# Nanobody variants against Enquatrovirus Gp48

Target, Gp48 from Enquatrovirus: MNRITEEHIDSIIEGVYYFNMAKAVENEAVLIPEDHLKALSTTTVCALVLSNGFTITGKSACVDPNTFNEELGKKYAYEQAVDKVWELEGYLLKQNLHEKTQSQEMLKGFLQDDNCEGGGCKI

Starting nanobody, numbered sequentially along the chain: QLQLVESGGGLVQAGGSLRLSCTASGSFLRMGWFRQGPGKEREFVAYIYWAGGSTRYADSVKGRFTISRDNAKNTLYLQMNSLKSEDTAVYYCAASGLYAPRFNVWGKGTRVTVSS

Modelled complex:
């Protein structure tokens, strides 16, 4: 495969989870200034669990508490998280193609330099 | 239960334009259009994220099709320009919910026929 498809991205996302950042910080039993807690209270985090166990987060960028909506925050946080999945899969595809090319070049060198027999070069 | 109703399909000459609509009930992360031509498997056309409005297009339609939405009407549009005979298909509206990435809600489809 030489390109990333929407079907592939959808297939590797195994879990989608959401949490409010203020609530998460309060669960850690941390003394929090009220103005920090207020700033955290309008931030929604989306956590993705990928098929290989890797995790990715995204957060909402809502800075106007008057328009804060928990459902809308989930949508924005998810969109940010899934954009990161696209970027990571793009990097992985490039790296895999690079390694394939290096393996082909290494094989050419091995076939031209046939100095090792029966695995006797190293144990 | 999330429901999707398509409209706007029809017969159009090659080089012409057509606009599809899809009205949704309920909440979703994104909506999109898929199509299935005669004897072919269903294929992706375009989608749009509901919150940020980011769009993605299949390579075969880039520059000719434009996806857009009207959040107040909960309605998705597909503007199809410079239509080709290869665009002949049943066009399906689709949506994904808040907790799943896949398009798991589908409309019944609207037929587009492009004559040469």
């Amino acid at each position: 495969m030489n390109r990333i498809t929407e079907e592939h991205i959808d297939s590797i996302i195994e879990g989608v989870y959401y949490f409010n950042m203020a609530k998460a910080v309060e669960n850690e039993a941390v003394l929090i200034p009220e103005d920090h807690l207020k700033a955290l209270s309008t931030t929604t985090v989306c956590a993705l669990v990928l098929s290989n166990g890797f995790t990715i987060t995204g957060k909402s960028a809502c800075v106007d508490p008057n328009t804060f909506n928990e459902e809308l925050g989930k949508k924005y946080a998810y969109e940010q998280a899934v954009d990161k999945v696209w970027e990571l899969e793009g990097y992985l595809l490039k790296q895999n193609l690079h390694e394939k090319t290096q393996s082909q070049e290494m094989l050419k060198g091995f076939l031209q330099d046939d100095n090792c027999e029966g695995g006797g070069c190293k144990i | 239960q999330l429901q999707l109703v398509e409209s706007g399909g029809g017969l159009v000459q090659a080089g012409g334009s057509l606009r599809l609509s899809c009205t949704a009930s309920g909440s979703f992360l994104r909506m999109g259009w898929f199509r299935q031509g005669p004897g072919k498997e269903r294929e992706f056309v375009a989608y749009i994220y509901w919150a940020g409005g980011s769009t993605r297009y299949a390579d075969s339609v880039k520059g000719r099709f434009t996806i857009s939405r009207d959040n107040a009407k909960n309605t998705l549009y597909l503007q199809m320009n410079s239509l080709k005979s290869e665009d002949t298909a049943v066009y399906y509206c689709a949506a994904s919910g808040l907790y799943a990435p896949r398009f798991n809600v589908w409309g019944k489809g609207t037929r587009v026929t492009v004559s040469s």

All structures and binding effects described here were computed rather than measured.

## Trial 1: Ala51Arg

Ala51Arg was predicted to be harmful relative to the starting nanobody, which remained the baseline. Binder Ala51 had rested against target Lys75 and Tyr76, with backbone hydrogen bonds to Tyr76 and Glu79. The variant could not be placed reliably, perhaps because a long, positive side chain fitted poorly so close to this helix.

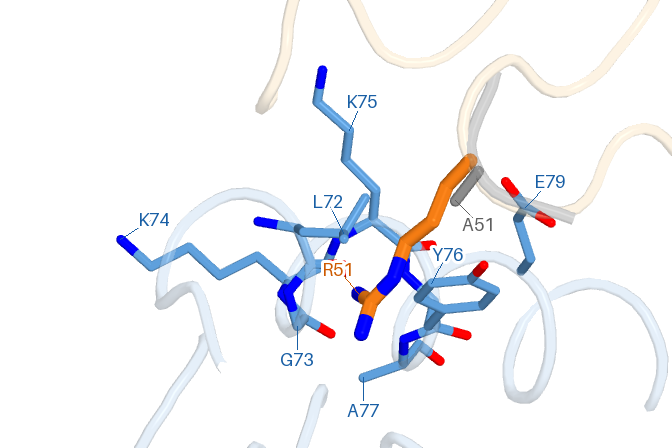
Ala51Arg overlaid on the baseline pose near target Lys75, Tyr76 and Glu79, with the old side chain gray, the new one orange and target residues blue. These views use one predicted model apiece and draw its polar contacts as dashes; the description keeps to bonds found in a majority of the models.

## Trial 2: Tyr49Asn

The calculation disfavored Tyr49Asn. Binder Tyr49 had lain against target Tyr78, Glu79 and Val82. No dependable binding geometry emerged with asparagine, which was probably too small and polar to cover that surface.

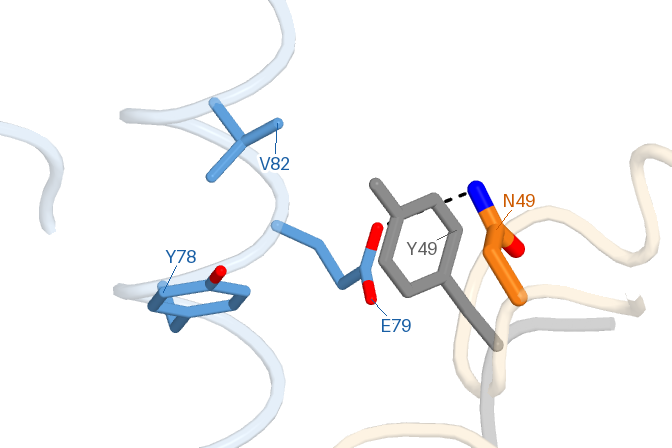
Tyr49Asn beside target Tyr78, Glu79 and Val82.

## Trial 3: Arg56Leu

The Arg56Leu variant was expected to be a weaker binder. Binder Arg56 had formed a salt bridge with target Asp83 and leaned on Trp86. Leucine lacks both the charge and the reach of arginine, but the variant's placement was too uncertain to show which mattered.

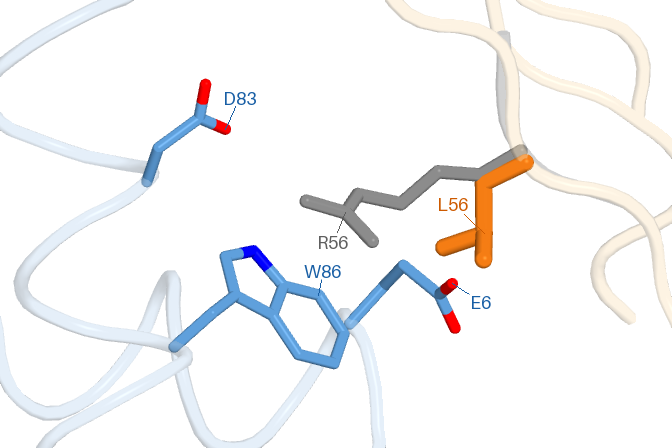
Arg56Leu superimposed on the baseline pose, with target Glu6, Asp83 and Trp86.

## Trial 4: Ala51Tyr

With Ala51Tyr, the nanobody was predicted to bind more weakly, and its position on the target was unresolved. A bulky ring may have prevented the close approach to target Lys75 and Tyr76 that alanine allowed.

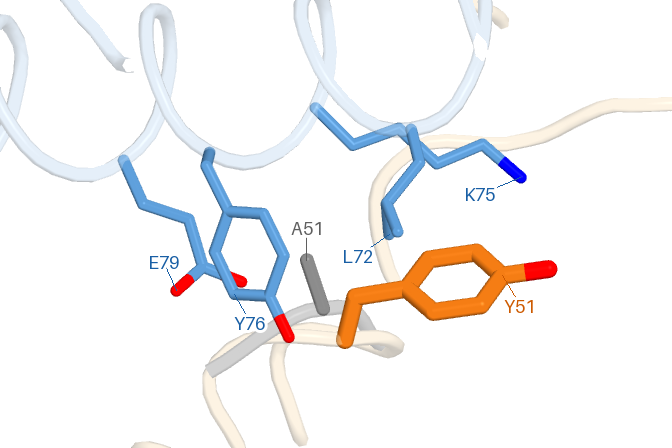
Ala51Tyr among target Leu72, Lys75, Tyr76 and Glu79.

## Trial 5: Pro101Asp

Pro101Asp was predicted to be harmful. Binder Pro101 had sat against target Asp10 and Ile13, whereas the variant gave no trustworthy complex. Aspartate may have loosened the binder loop while bringing a negative charge toward target Asp10.

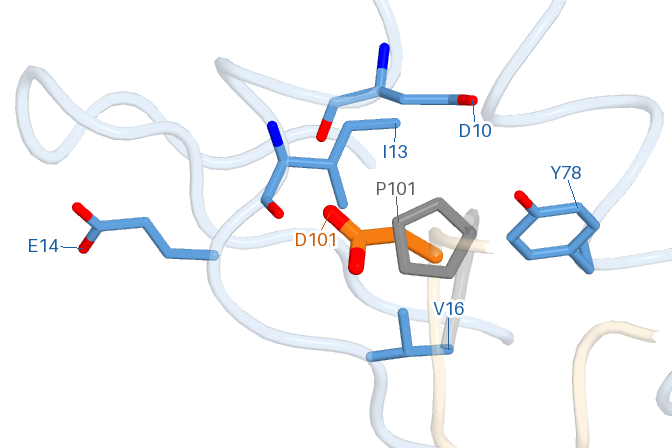
Pro101Asp near target Asp10, Ile13 and Glu14.

## Trial 6: Ala51Ile

Ala51Ile was disfavored by the calculation, and its contacts could not be assigned. Isoleucine is nonpolar like alanine, so the result suggested that bulk was the difficulty beside target Lys75 and Tyr76.

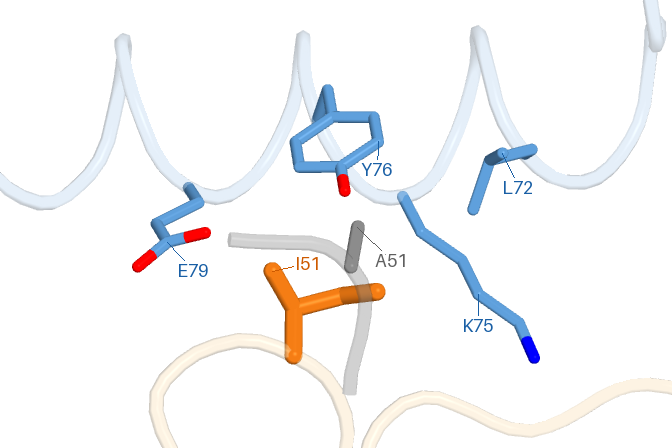
Ala51Ile facing target Leu72, Lys75, Tyr76 and Glu79.

## Trial 7: Pro101Tyr

The Pro101Tyr variant was predicted to bind more weakly and had no well-defined pose. With both an acidic and an aromatic replacement disfavored, proline's compact, rigid ring seemed to suit the surface around target Ile13.

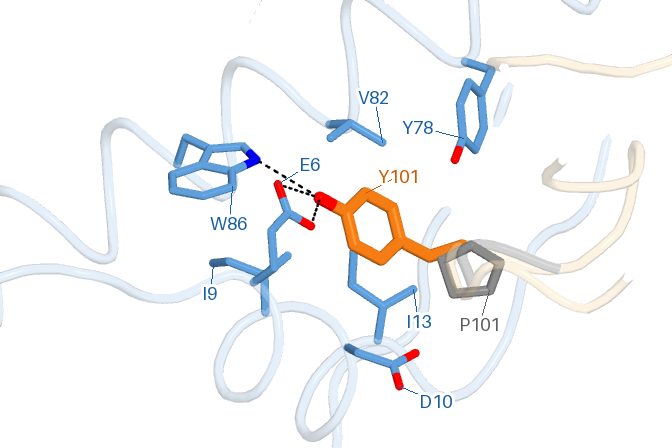
Pro101Tyr with target Asp10, Ile13, Tyr78 and Val82.

## Trial 8: Ser27Arg

Ser27Arg was expected to give a weaker binder. Binder Ser27 had hydrogen-bonded to target Glu71 and Lys75. Arginine may have been too long for that arrangement or repelled by the lysine, although the modelled complex was too uncertain to tell.

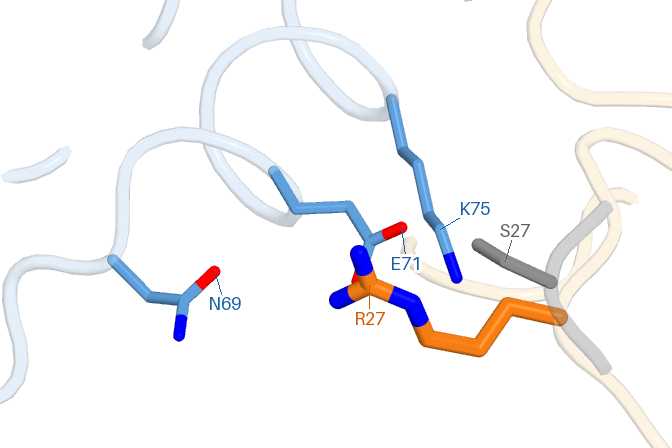
Ser27Arg overlaid on the baseline pose beside target Asn69, Glu71 and Lys75.

## Trial 9: Tyr99Asp

Tyr99Asp was predicted to be harmless but offered no advantage and was not kept. Binder Tyr99 had touched target Tyr18 and hydrogen-bonded to Lys74, while aspartate found no lasting partner. Binder Pro101 exchanged target Asp10 for Val16, and binder Arg102 took up contact with Asp10, possibly offsetting the loss.

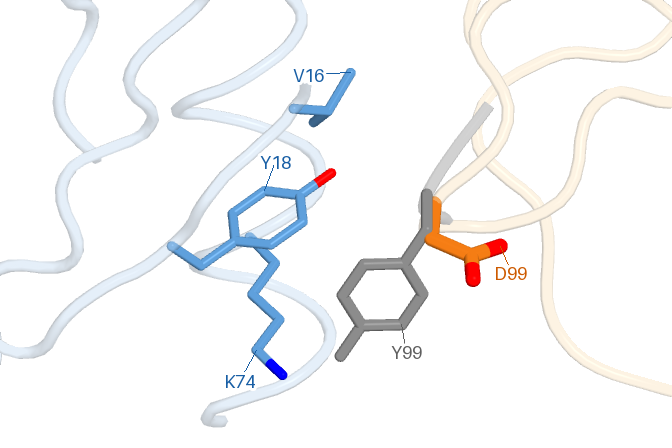
Tyr99Asp near target Val16, Tyr18 and Lys74.

## Trial 10: Phe103Thr

The calculation disfavored Phe103Thr. Binder Phe103 had made no persistent contact with the target, and the variant could not be positioned with confidence. The contacts did not explain this result.

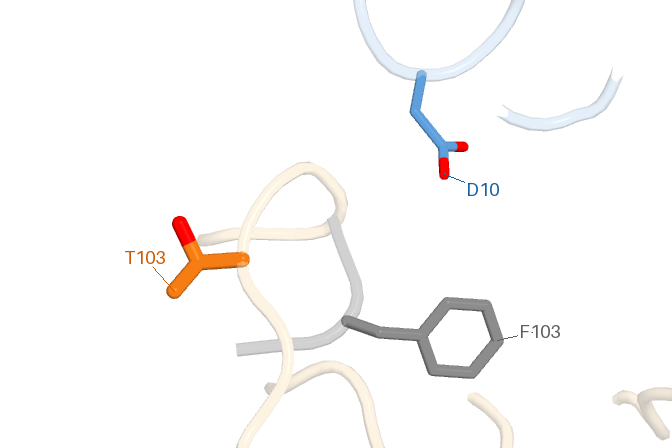
Phe103Thr superimposed on the baseline pose, with target Asp10.

## Trial 11: Trp50Asp

The Trp50Asp variant was predicted to bind more tightly and became the baseline. Aspartate preserved the packing that tryptophan had made against target Lys75 and added a salt bridge to it. This charge pairing apparently outweighed the loss of a backbone hydrogen bond between binder Phe28 and target Lys75, and of contact between binder Pro101 and target Asp10.

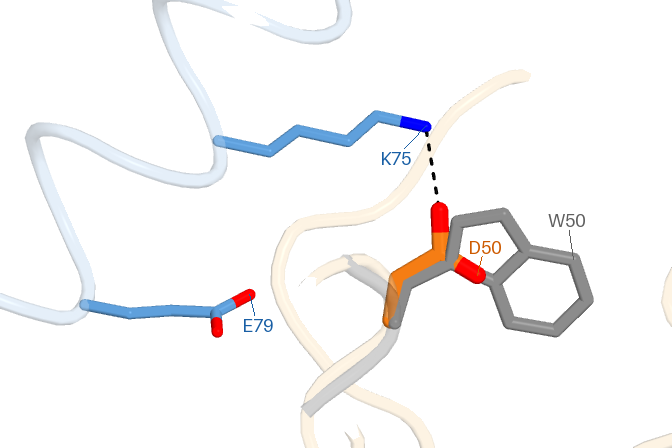
Trp50Asp beside target Lys75 and Glu79.

## Trial 12: Gly52Ser

Gly52Ser was predicted to be helpful and was carried forward with Trp50Asp. Serine retained glycine's backbone hydrogen bond to target Glu79 and also engaged that residue through its hydroxyl, a good donor for a carboxylate. This probably explained the gain, although binder Ala51 lost its backbone bond to Glu79, and binder Phe44 and Tyr49 lost contact with target Glu6 and Val82, respectively.

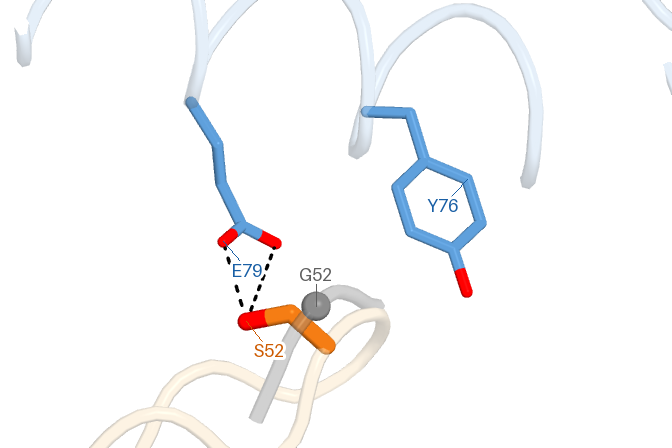
Gly52Ser next to target Tyr76 and Glu79.

## Trial 13: Tyr49Ile

With Tyr49Ile, the nanobody was expected to be a far weaker binder than the new baseline. Binder Tyr49 had covered target Tyr78 and Glu79, and no reliable arrangement was found with isoleucine. Hydrophobicity alone seemed a poor substitute for a broad, flat ring.

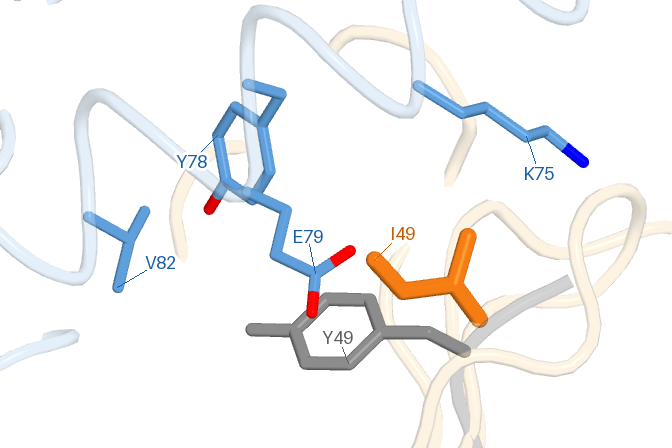
Tyr49Ile facing target Lys75, Tyr78, Glu79 and Val82.

## Trial 14: Ala51Met

Ala51Met was strongly disfavored by the calculation. Methionine extended alanine's packing on target Lys75 and Tyr76 to Leu72 and Glu79. However, its backbone hydrogen bond went to Glu79 instead of Tyr76, and binder Arg56 lost contact with target Trp86. As with the other large replacements here, extra bulk may have disturbed the surrounding fit.

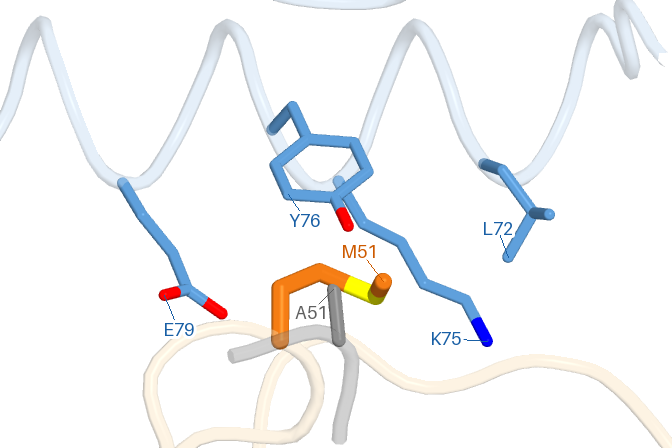
Ala51Met among target Leu72, Lys75, Tyr76 and Glu79.

## Trial 15: Leu29Ile

The Leu29Ile variant was predicted to bind about as tightly as the baseline and was not retained. Leucine had touched target Lys75 and Tyr78, whereas isoleucine reached only Tyr78. In possible compensation, binder Phe44 regained target Glu6, and binder Arg102 hydrogen-bonded to the backbone of target Ser11.

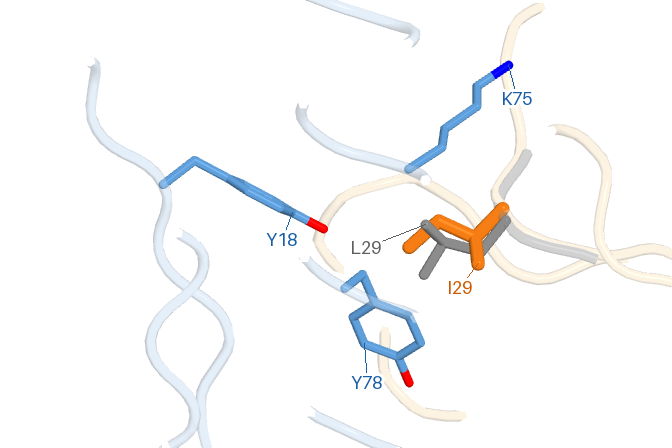
Leu29Ile near target Tyr18, Lys75 and Tyr78.

## Trial 16: Ser96Gln

Ser96Gln was expected to give a much stronger binder and joined the baseline. Binder Ser96 had lacked a stable partner, but the longer glutamine formed a hydrogen bond with target Tyr78. Binder Phe44 and Pro101 also gained packing against target Glu6 and Glu14, respectively, and binder Arg102 hydrogen-bonded to the backbone of target Asp10. The gain may have reflected both the amide's reach and better seating of the wider interface.

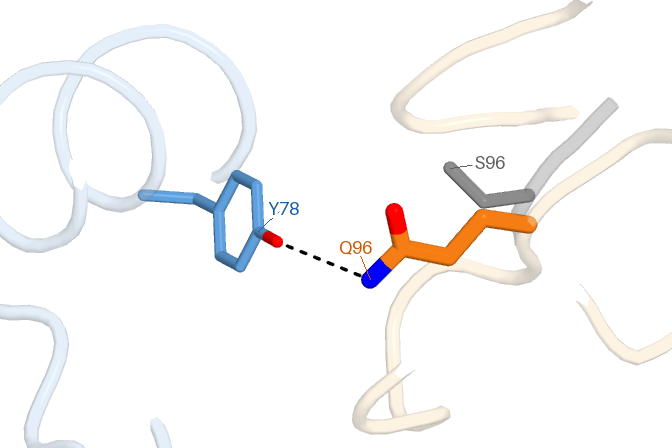
Ser96Gln with target Tyr78.

## Trial 17: Arg56Tyr

Arg56Tyr was predicted to be neutral and was not adopted. In this baseline, binder Arg56 formed its salt bridge with target Glu6 and lay against Trp86, while tyrosine only grazed Glu6. The contacts did not explain why this loss was tolerated when leucine had been disfavored in the starting design.

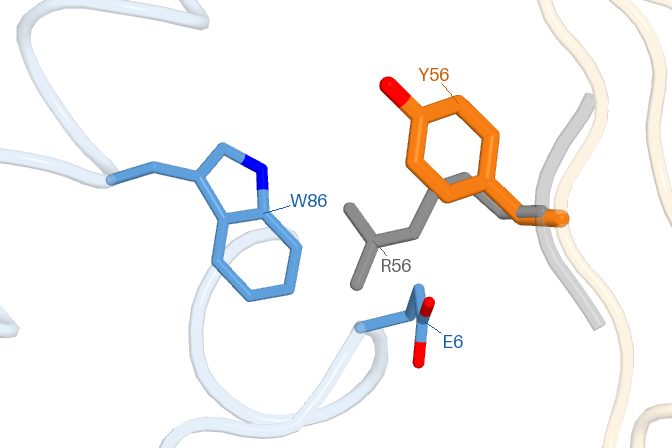
Arg56Tyr beside target Glu6 and Trp86.

## Trial 18: Tyr49Phe

Tyr49Phe left predicted binding about the same, so the baseline kept tyrosine. Phenylalanine preserved the packing against target Tyr78 and Glu79, suggesting that the ring mattered more than the hydroxyl. Binder Ser52 lost its backbone bond to target Glu79, while binder Ser54 gained a hydrogen bond to that residue. Binder Arg30 also met target Tyr78, and binder Arg56 formed a salt bridge with target Asp83.

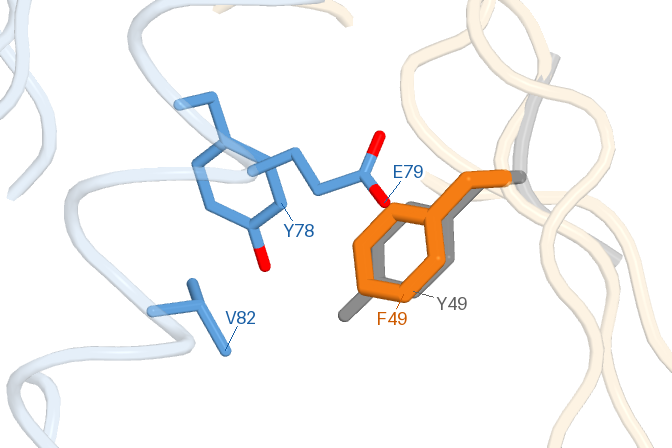
Tyr49Phe facing target Tyr78, Glu79 and Val82.

## Trp50Asp, Gly52Ser and Ser96Gln together

The best design carried Trp50Asp, Gly52Ser and Ser96Gln. It was predicted to bind far more tightly than the starting nanobody, with a confidently modelled interface.

Final sequence: QLQLVESGGGLVQAGGSLRLSCTASGSFLRMGWFRQGPGKEREFVAYIYDASGSTRYADSVKGRFTISRDNAKNTLYLQMNSLKSEDTAVYYCAAQGLYAPRFNVWGKGTRVTVSS

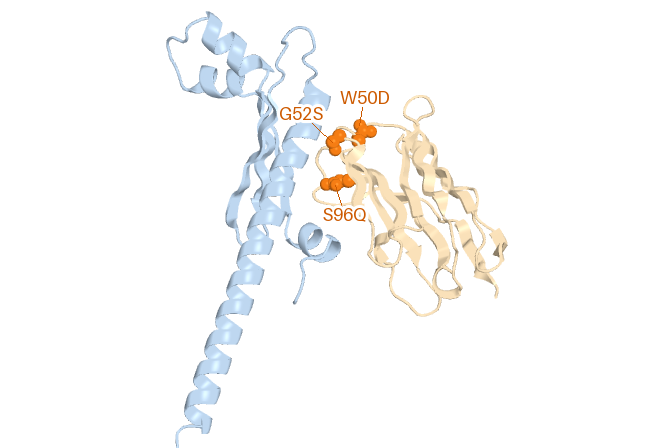
The final complex, with the target pale blue, the binder pale orange and the side chains from Trp50Asp, Gly52Ser and Ser96Gln as orange spheres.

The predictions favored polar side chains matched to the target helix bearing Lys75, Tyr78 and Glu79. On the binder, these were an aspartate at position 50 for the lysine, a small hydroxyl at 52 for the glutamate and, with the largest gain, a glutamine at 96 for the tyrosine. Along the same helix, they favored an aromatic ring at binder position 49, the small alanine at 51 and serine over arginine at 27.

Elsewhere, proline was preferred at binder position 101, against target Ile13. Salt bridges from binder Arg30 and Asp59 to target Asp10 and Arg3, respectively, persisted but were not tested. Leu29Ile, Arg56Tyr and Tyr99Asp were tolerated without benefit.

The calculations argued against enlarging binder Ala51, removing the ring at 49, putting aspartate or tyrosine at 101, and introducing Arg56Leu or Phe103Thr. Overall, they favored adding well-placed hydrogen bonds and complementary charge while preserving the close fit against the target helix.